Antibody Fv variants against a ProQ/FinO domain protein

The target is a ProQ/FinO domain-containing protein from Morganellaceae, and the sequence here may be just one domain of it. The site spans helices and adjoining loops, where leucines and valines lie among many charged side chains.

Target sequence: MTRYWPELFPDGQLRPMKIGLKEDLLLDRKVRELPVSVRTLTRCLSSVSYAGGYRLTVIAGAARYDKDGHSCGTVTPEEETDSVKRLEKLRKRQAKGKAE

Starting Fv: VH: QITLKESGPTLVKPTQTLTLTCTFSGFSLSTSGIIVSWIRQPPGKALEWLASISKTYPNLNNPSLKSRLTVTKDTSKNQVVLTMTNMDPVDTATYYCARAYINSGGYSAMDVWGQGTLVTVSS VL: DIQMTQSPSSLSTSVGDRVTITCRASQGIDDELAWYQQKPGKAPKLLIYAADSLHSGVASRFSGSGSGTDFTFTISSLQPEDVATYFCQQAYILSYTFGQGTKLEIK

Predicted structure:
């Protein structure tokens, strides 16, 4: 993913993604004819979105970034609350899956 | 309810410029993942993609027609305008505008079409 | 450009029969293929996207399969209202291309 959009996470540093970034990347793939499938790109974006390291960056007032590394909006308090809930759900699933 | 409707002249003369307007409702081009496309179909022939426009890509044209096509948008009026120069009788076709929407799985297809408008190019 | 070759060009069969139409892409398009139905004087109607996914409100007798370059569209039991022309379309790159169509008629 960083091979085709190197400005999204500079130096591998996770940071909040633009709302609608998934759709932007899927369309950019079609326009640039990048050799990455819809399934692969969707899996990669889901993997980033559910990463604990990513969810820790989603803090109210933090900037969001587009595919070109430009700031475009900020995280709302509601979005931070939702991110914390998603992180808690993820940790619970990972603990359950390992125990089984 | 999502709708699209094509409007413009139904008869043009060779060498004239065609201008068609797609007016839509129930969605906005300000939304990521929305694509509005122009497609034409000569009588009894296959569909041909002409151009697409989205929030982030203002003008993506069929390479075989690129020099003749201009697509513009007016997001506040929910309109997309196609301009095609130097019309010829072979350009006689039904012209459609259609919407594609990238779904939760990341796939898209043209899920809503206008009724189409027949444009005849004749002297 | 990605060329879409569709076969057969026309098909005549009986109500209740199974109908199969094929589409081949000139290069791999993964599963990014759609199928449309078009009745005379009408706009195309989306039936199937992502090669095998039924669009909302479409009858379950319609189905699709395939990936890569070879794709199949099936009507499990032909109904009188299914008389139409059917098109495949690649959605892999934004320069969309369509098959030339299969005209389906009832004997």

All structures and changes in binding described here are computed predictions, and none is a laboratory measurement. Binder residues carry H: for the heavy chain or L: for the light chain, while target residues have no prefix. Numbering is sequential along each chain and follows no antibody scheme. Each mutant is built on and compared with the reference, the best design so far, which at first is the starting Fv.

1. With G to A at positions H:33 and H:106, the Fv is less likely to bind, by the model. In the reference, H:G33 in CDR-H1 grazes E23, and H:G106 in CDR-H3 lies just within reach of K22, L26, V38 and T42. The mutant cannot be placed reliably, so its contacts are unknown. One or both sites may lack room for a methyl group or need glycine's backbone freedom. Both glycines stay.

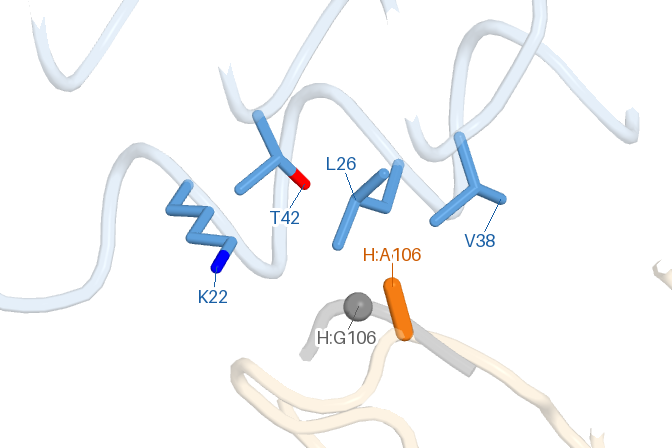
G to A at position H:106 beside K22, L26, V38 and T42, with the old residue gray, the new one orange and the target's residues blue. Dashes in these pictures mark polar contacts in a single prediction; the text counts only contacts that most of the models share.

2. Replacing S to V at position H:54 and T to N at position H:56, both in CDR-H2, leaves predicted affinity about the same. Valine packs against L27, which serine only brushed, while asparagine gives up threonine's slight touch on D24. H:I102 also gains contact with L27, but H:Y57 loses it. The hydrogen bond from H:G105 to T42 and the packing of L:Y92 on R29 go too. Gains and losses seem to cancel, and the reference stands.

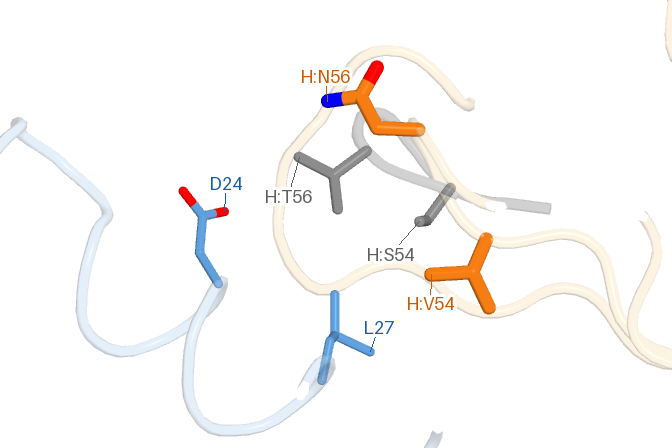
S to V at position H:54 and T to N at position H:56, with D24 and L27.

3. The predicted effect of S to N at position H:32 with A to D at position L:91 is neutral. In CDR-H1, asparagine keeps the hydrogen bond to D24 but no longer rests on G20. In CDR-L3, aspartate retains the backbone hydrogen bond to K30 and adds a salt bridge to it. Packing on L27 and K30 grows elsewhere, while the bond to T42 disappears. The new charge pair may only repay the cost of shedding water. Neither replacement is kept.

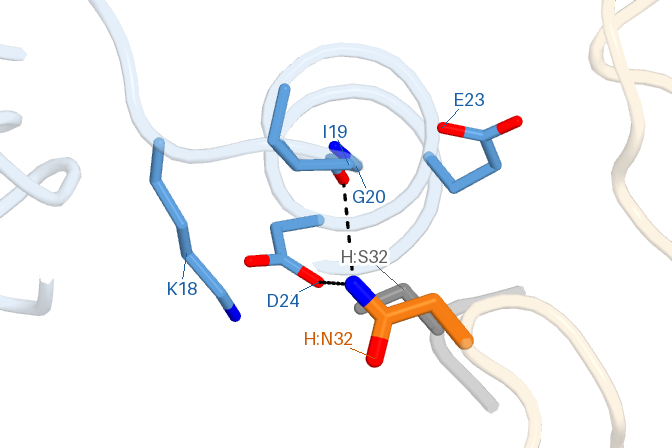
S to N at position H:32, near K18, G20, E23 and D24.

4. Combining G to W at position H:105 with L to I at position L:94 is expected to hurt. H:G105 hydrogen bonds to T42 through its backbone, and L:L94 in CDR-L3 lies against K30 and bonds with it backbone to backbone. No dependable complex emerges for the mutant, which is dropped. A bulky indole in place of glycine is the more drastic change, though this pair alone cannot assign the blame.

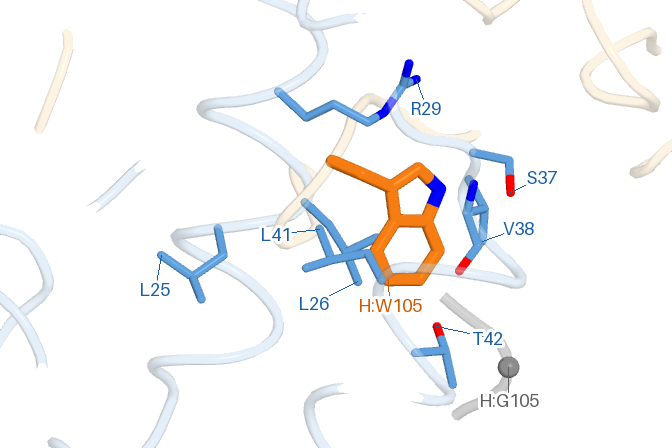
G to W at position H:105, overlaid on the reference pose near L26, R29, V38, L41 and T42.

5. Predicted affinity decreases sharply with L to F at position H:60 and I to T at position H:102. H:L60 in CDR-H2 sits against V31, and H:I102 in CDR-H3 against E23 and L26, all on one target helix. The mutant's placement is uncertain. Threonine may be too small and polar to cover L26, or phenylalanine may crowd V31. The reference is unchanged.

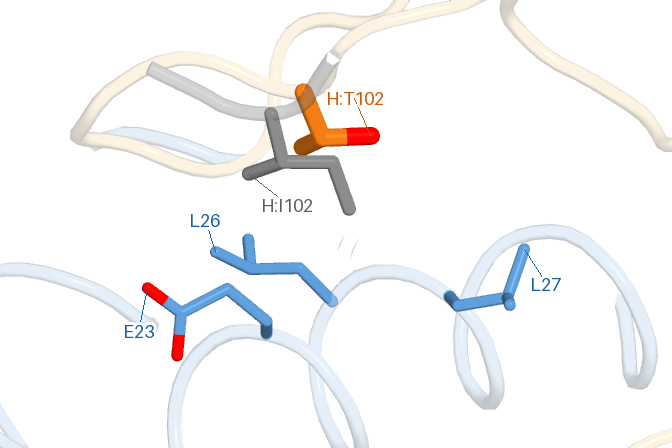
I to T at position H:102, overlaid on the reference pose with E23, L26 and L27.

6. The mutant with Y to R at position H:57 and I to Y at position L:93 is expected to be a weaker binder. H:Y57 in CDR-H2 spreads over L27, D28 and V31 and hydrogen bonds to D28, while L:I93 in CDR-L3 leans on E33. Arginine could in principle pair with D28, but may be a poor substitute for the ring's broad surface. Without a trustworthy pose or a separate test of each replacement, that remains conjecture. Both are discarded.

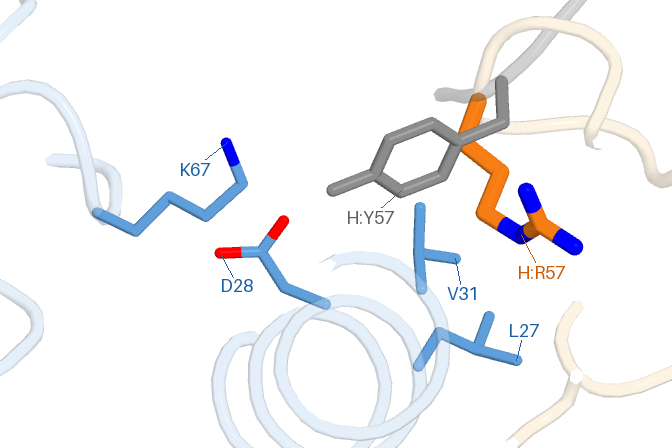
Y to R at position H:57, with L27, D28, V31 and K67.

7. With I to V at position H:35 and Y to R at position L:92, predicted affinity increases greatly. The shorter valine in CDR-H1 still meets L27. Arginine in CDR-L3 packs along R29 as tyrosine did, but trades the backbone hydrogen bond with R29 for a bond to the backbone of L34. L:L94 gains contact with V31, and the bond from H:G105 to T42 is lost. Arginine's reach into the target loop may outweigh the like charge of nearby R29, or valine may let the Fv settle better. Both replacements enter the new reference.

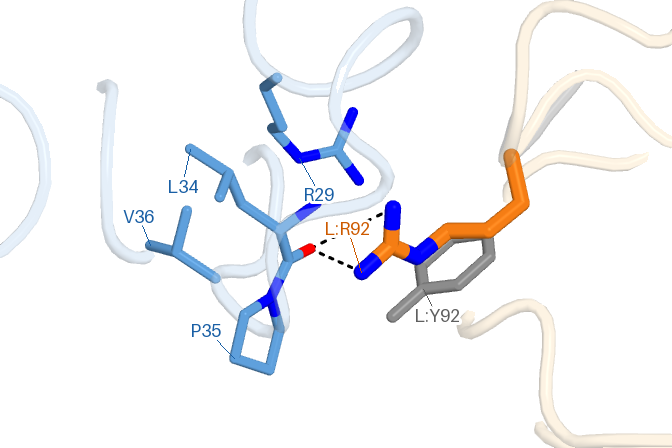
Y to R at position L:92, with R29, L34, P35 and V36.

8. The predicted effect of A to L at position H:109 with L to I at position L:94 is positive, and this mutant becomes the reference. Neither residue at H:109 in CDR-H3 makes lasting contact with the target. L:I94 keeps leucine's backbone bond to K30 and its packing on K30 and V31. These contacts do not explain the gain, although a new salt bridge from L:D30 to R29 suggests an indirect adjustment. Isoleucine's acceptance here also points toward tryptophan as the problem in mutant 4.

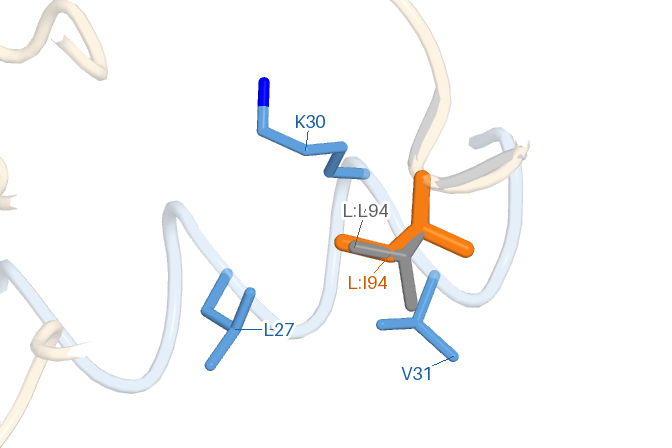
L to I at position L:94, with L27, K30 and V31.

9. Pairing G to S at position H:105 with I to T at position L:93 makes little predicted difference. H:G105 has its backbone bond to T42 again in the current reference, whereas serine only skims V38 and T42. Threonine rests on E33 as isoleucine did. H:I102 picks up L27, but L:R92 stops packing on R29 and L:I94 loses its backbone bond to K30. These modest replacements appear tolerated, but are not carried forward.

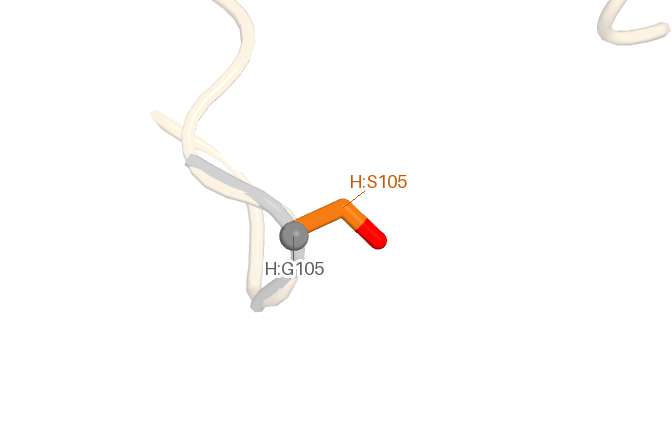
G to S at position H:105, with no target residue near enough to be drawn.

10. After D to T at position L:30 and I to K at position L:93, the Fv is about as likely to bind, by the model. Threonine in CDR-L1 forfeits the salt bridge to R29, while lysine keeps the packing on E33 and adds a salt bridge there. The packing of L:R92 on R29 and the backbone bond of L:I94 again vanish. One charge pair plausibly offsets the other, and the reference is retained.

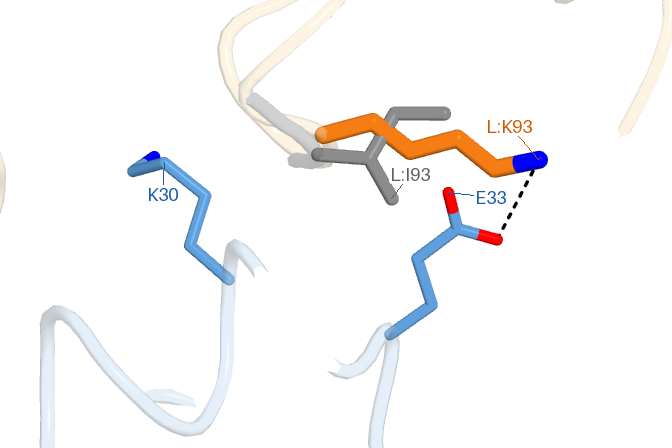
I to K at position L:93, with K30 and E33.

11. Together, S to R at position H:54 and I to L at position H:102 are expected to hurt badly. H:S54 lies at the edge of L27, and H:I102 fits against E23 and L26. The model finds no convincing arrangement for the mutant. A long, charged side chain may not suit the space by L27, and leucine, though hydrophobic, branches differently from isoleucine. Neither is adopted.

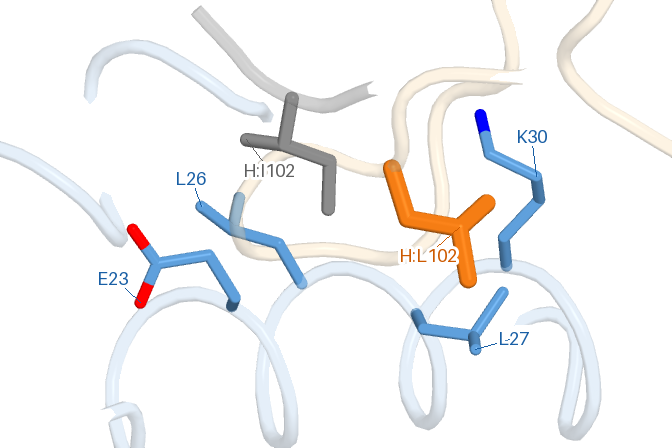
I to L at position H:102, overlaid on the reference pose with E23, L26, L27 and K30.

12. When I to L at position H:102 comes with D to I at position L:31, the predicted effect is strongly negative. L:D31 in CDR-L1 formed a salt bridge with R39 in the starting Fv but is only marginally in contact in the reference. The mutant's own contacts cannot be read reliably. Leucine is shared with mutant 11, so a disturbed fit on E23 and L26 is the simplest inference, though it is never tested alone. The reference stays.

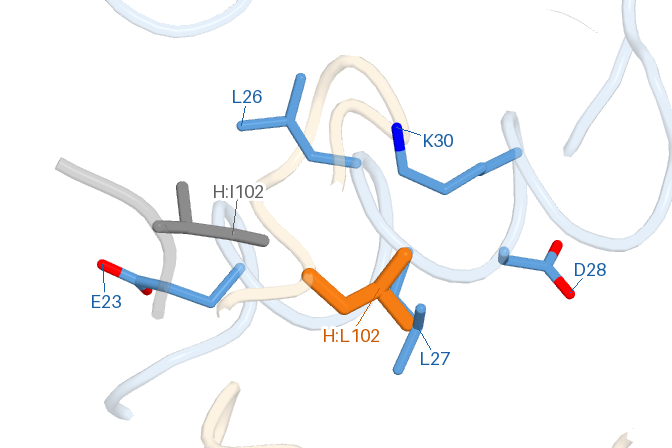
I to L at position H:102, overlaid on the reference pose with E23, L26, L27, D28 and K30.

13. Predicted affinity holds roughly steady with G to S at position H:105 and A to D at position L:91. Serine exchanges the bond to T42 for glancing contact with K22, V38 and T42. Aspartate again adds a salt bridge to K30 and keeps the backbone bond, but R29 loses its bridge with L:D30 and its packing with L:R92. As in mutant 3, the extra acid comes with no net gain, and the pair is set aside.

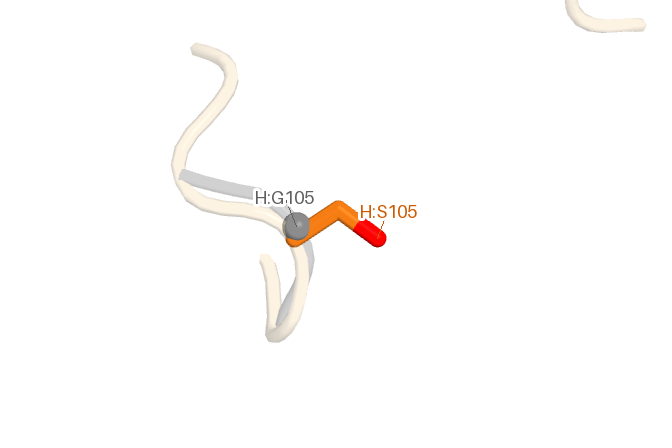
G to S at position H:105, with no target residue within drawing range.

14. An Fv carrying I to K at position H:102 and D to Y at position L:30 is expected to be a far weaker binder. The replacements remove the isoleucine on E23 and L26 and an acid paired with R29, and no credible pose results. Mutant 10 tolerated losing that salt bridge, albeit while gaining another. Suspicion therefore falls on placing lysine's charge against L26, although tyrosine's bulk may contribute. Neither replacement is kept.

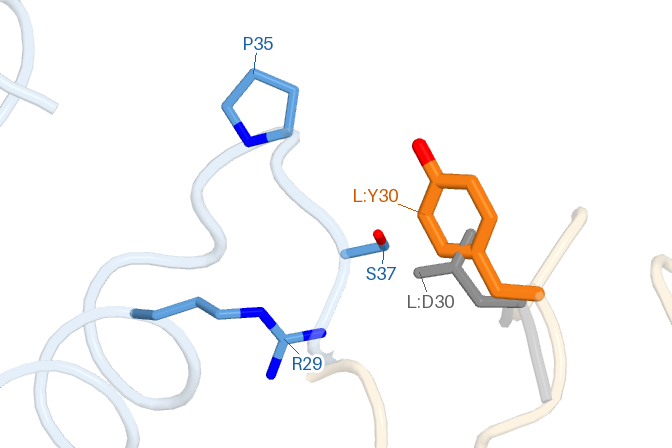
D to Y at position L:30, overlaid on the reference pose with R29, P35 and S37.

15. The combination of K to S at position H:55 and E to D at position L:32 is expected neither to help nor to hurt. Serine in CDR-H2 removes a positive charge near K18 and makes no stable contact of its own. The shorter acid in CDR-L1 still bridges R29 and K30 but no longer reaches V38. L:D30 gains packing on S37, and H:S32 loses a hydrogen bond to K18. Relieved repulsion may balance the lost contacts, and the reference remains.

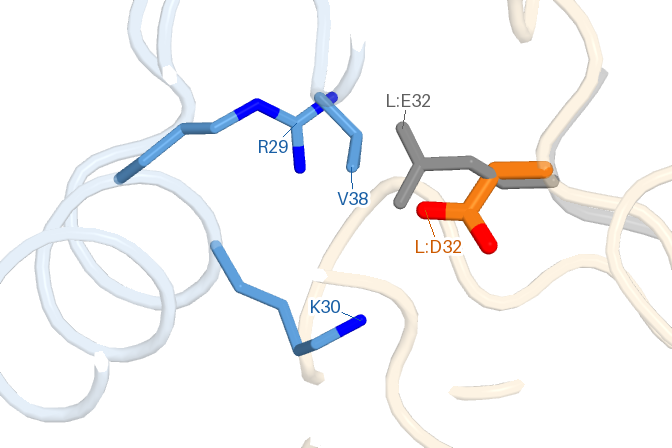
E to D at position L:32, with R29, K30 and V38.

The best design overall is mutant 8, which carries I to V at position H:35, A to L at position H:109, Y to R at position L:92 and L to I at position L:94. By the model it is far more likely to bind than the starting Fv, and its interface is predicted with confidence.

Final Fv: VH: QITLKESGPTLVKPTQTLTLTCTFSGFSLSTSGIVVSWIRQPPGKALEWLASISKTYPNLNNPSLKSRLTVTKDTSKNQVVLTMTNMDPVDTATYYCARAYINSGGYSLMDVWGQGTLVTVSS VL: DIQMTQSPSSLSTSVGDRVTITCRASQGIDDELAWYQQKPGKAPKLLIYAADSLHSGVASRFSGSGSGTDFTFTISSLQPEDVATYFCQQARIISYTFGQGTKLEIK

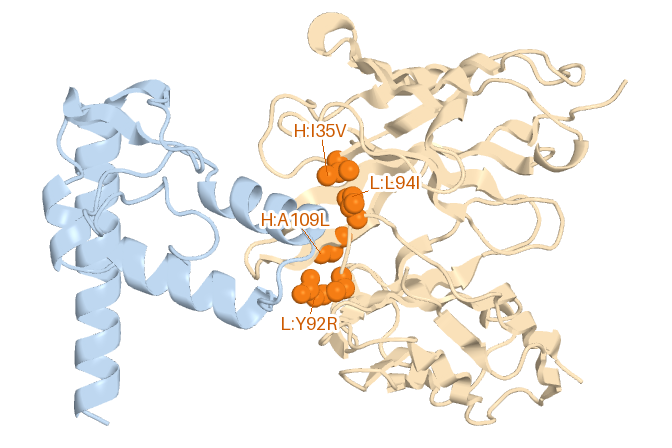
The whole final complex, with the target pale blue, the binder pale orange and the side chains that differ from the start as orange spheres.

The predictions favor a binder that covers L26, L27 and V31 with closely fitting hydrophobic side chains: H:V35, H:L60, H:I102 and L:I94, plus the ring of H:Y57, which also hydrogen bonds to D28. Around this patch, H:Y107 covers V38, a small polar residue at H:32 bonds to D24, and the CDR-H3 backbone meets K22 and T42. On the light chain, they favor an acid at L:32 for R29 and K30, supported by L:D30 and by CDR-L3 backbone bonds to K30. L:R92, which reaches the backbone of L34, is best kept with H:V35, and H:L109 with L:I94, since each predicted gain belongs to a pair.

The predictions argue most strongly against replacing H:I102, as every mutant that does so fares far worse, though each carries a second replacement. With the same caveat, they disfavor alanine at H:33 and H:106, tryptophan at H:105, and arginine at H:54 or H:57. Serine at H:105 and threonine or lysine at L:93 appear acceptable, but new salt bridges to K30 or E33 bring no predicted advantage in the combinations tried.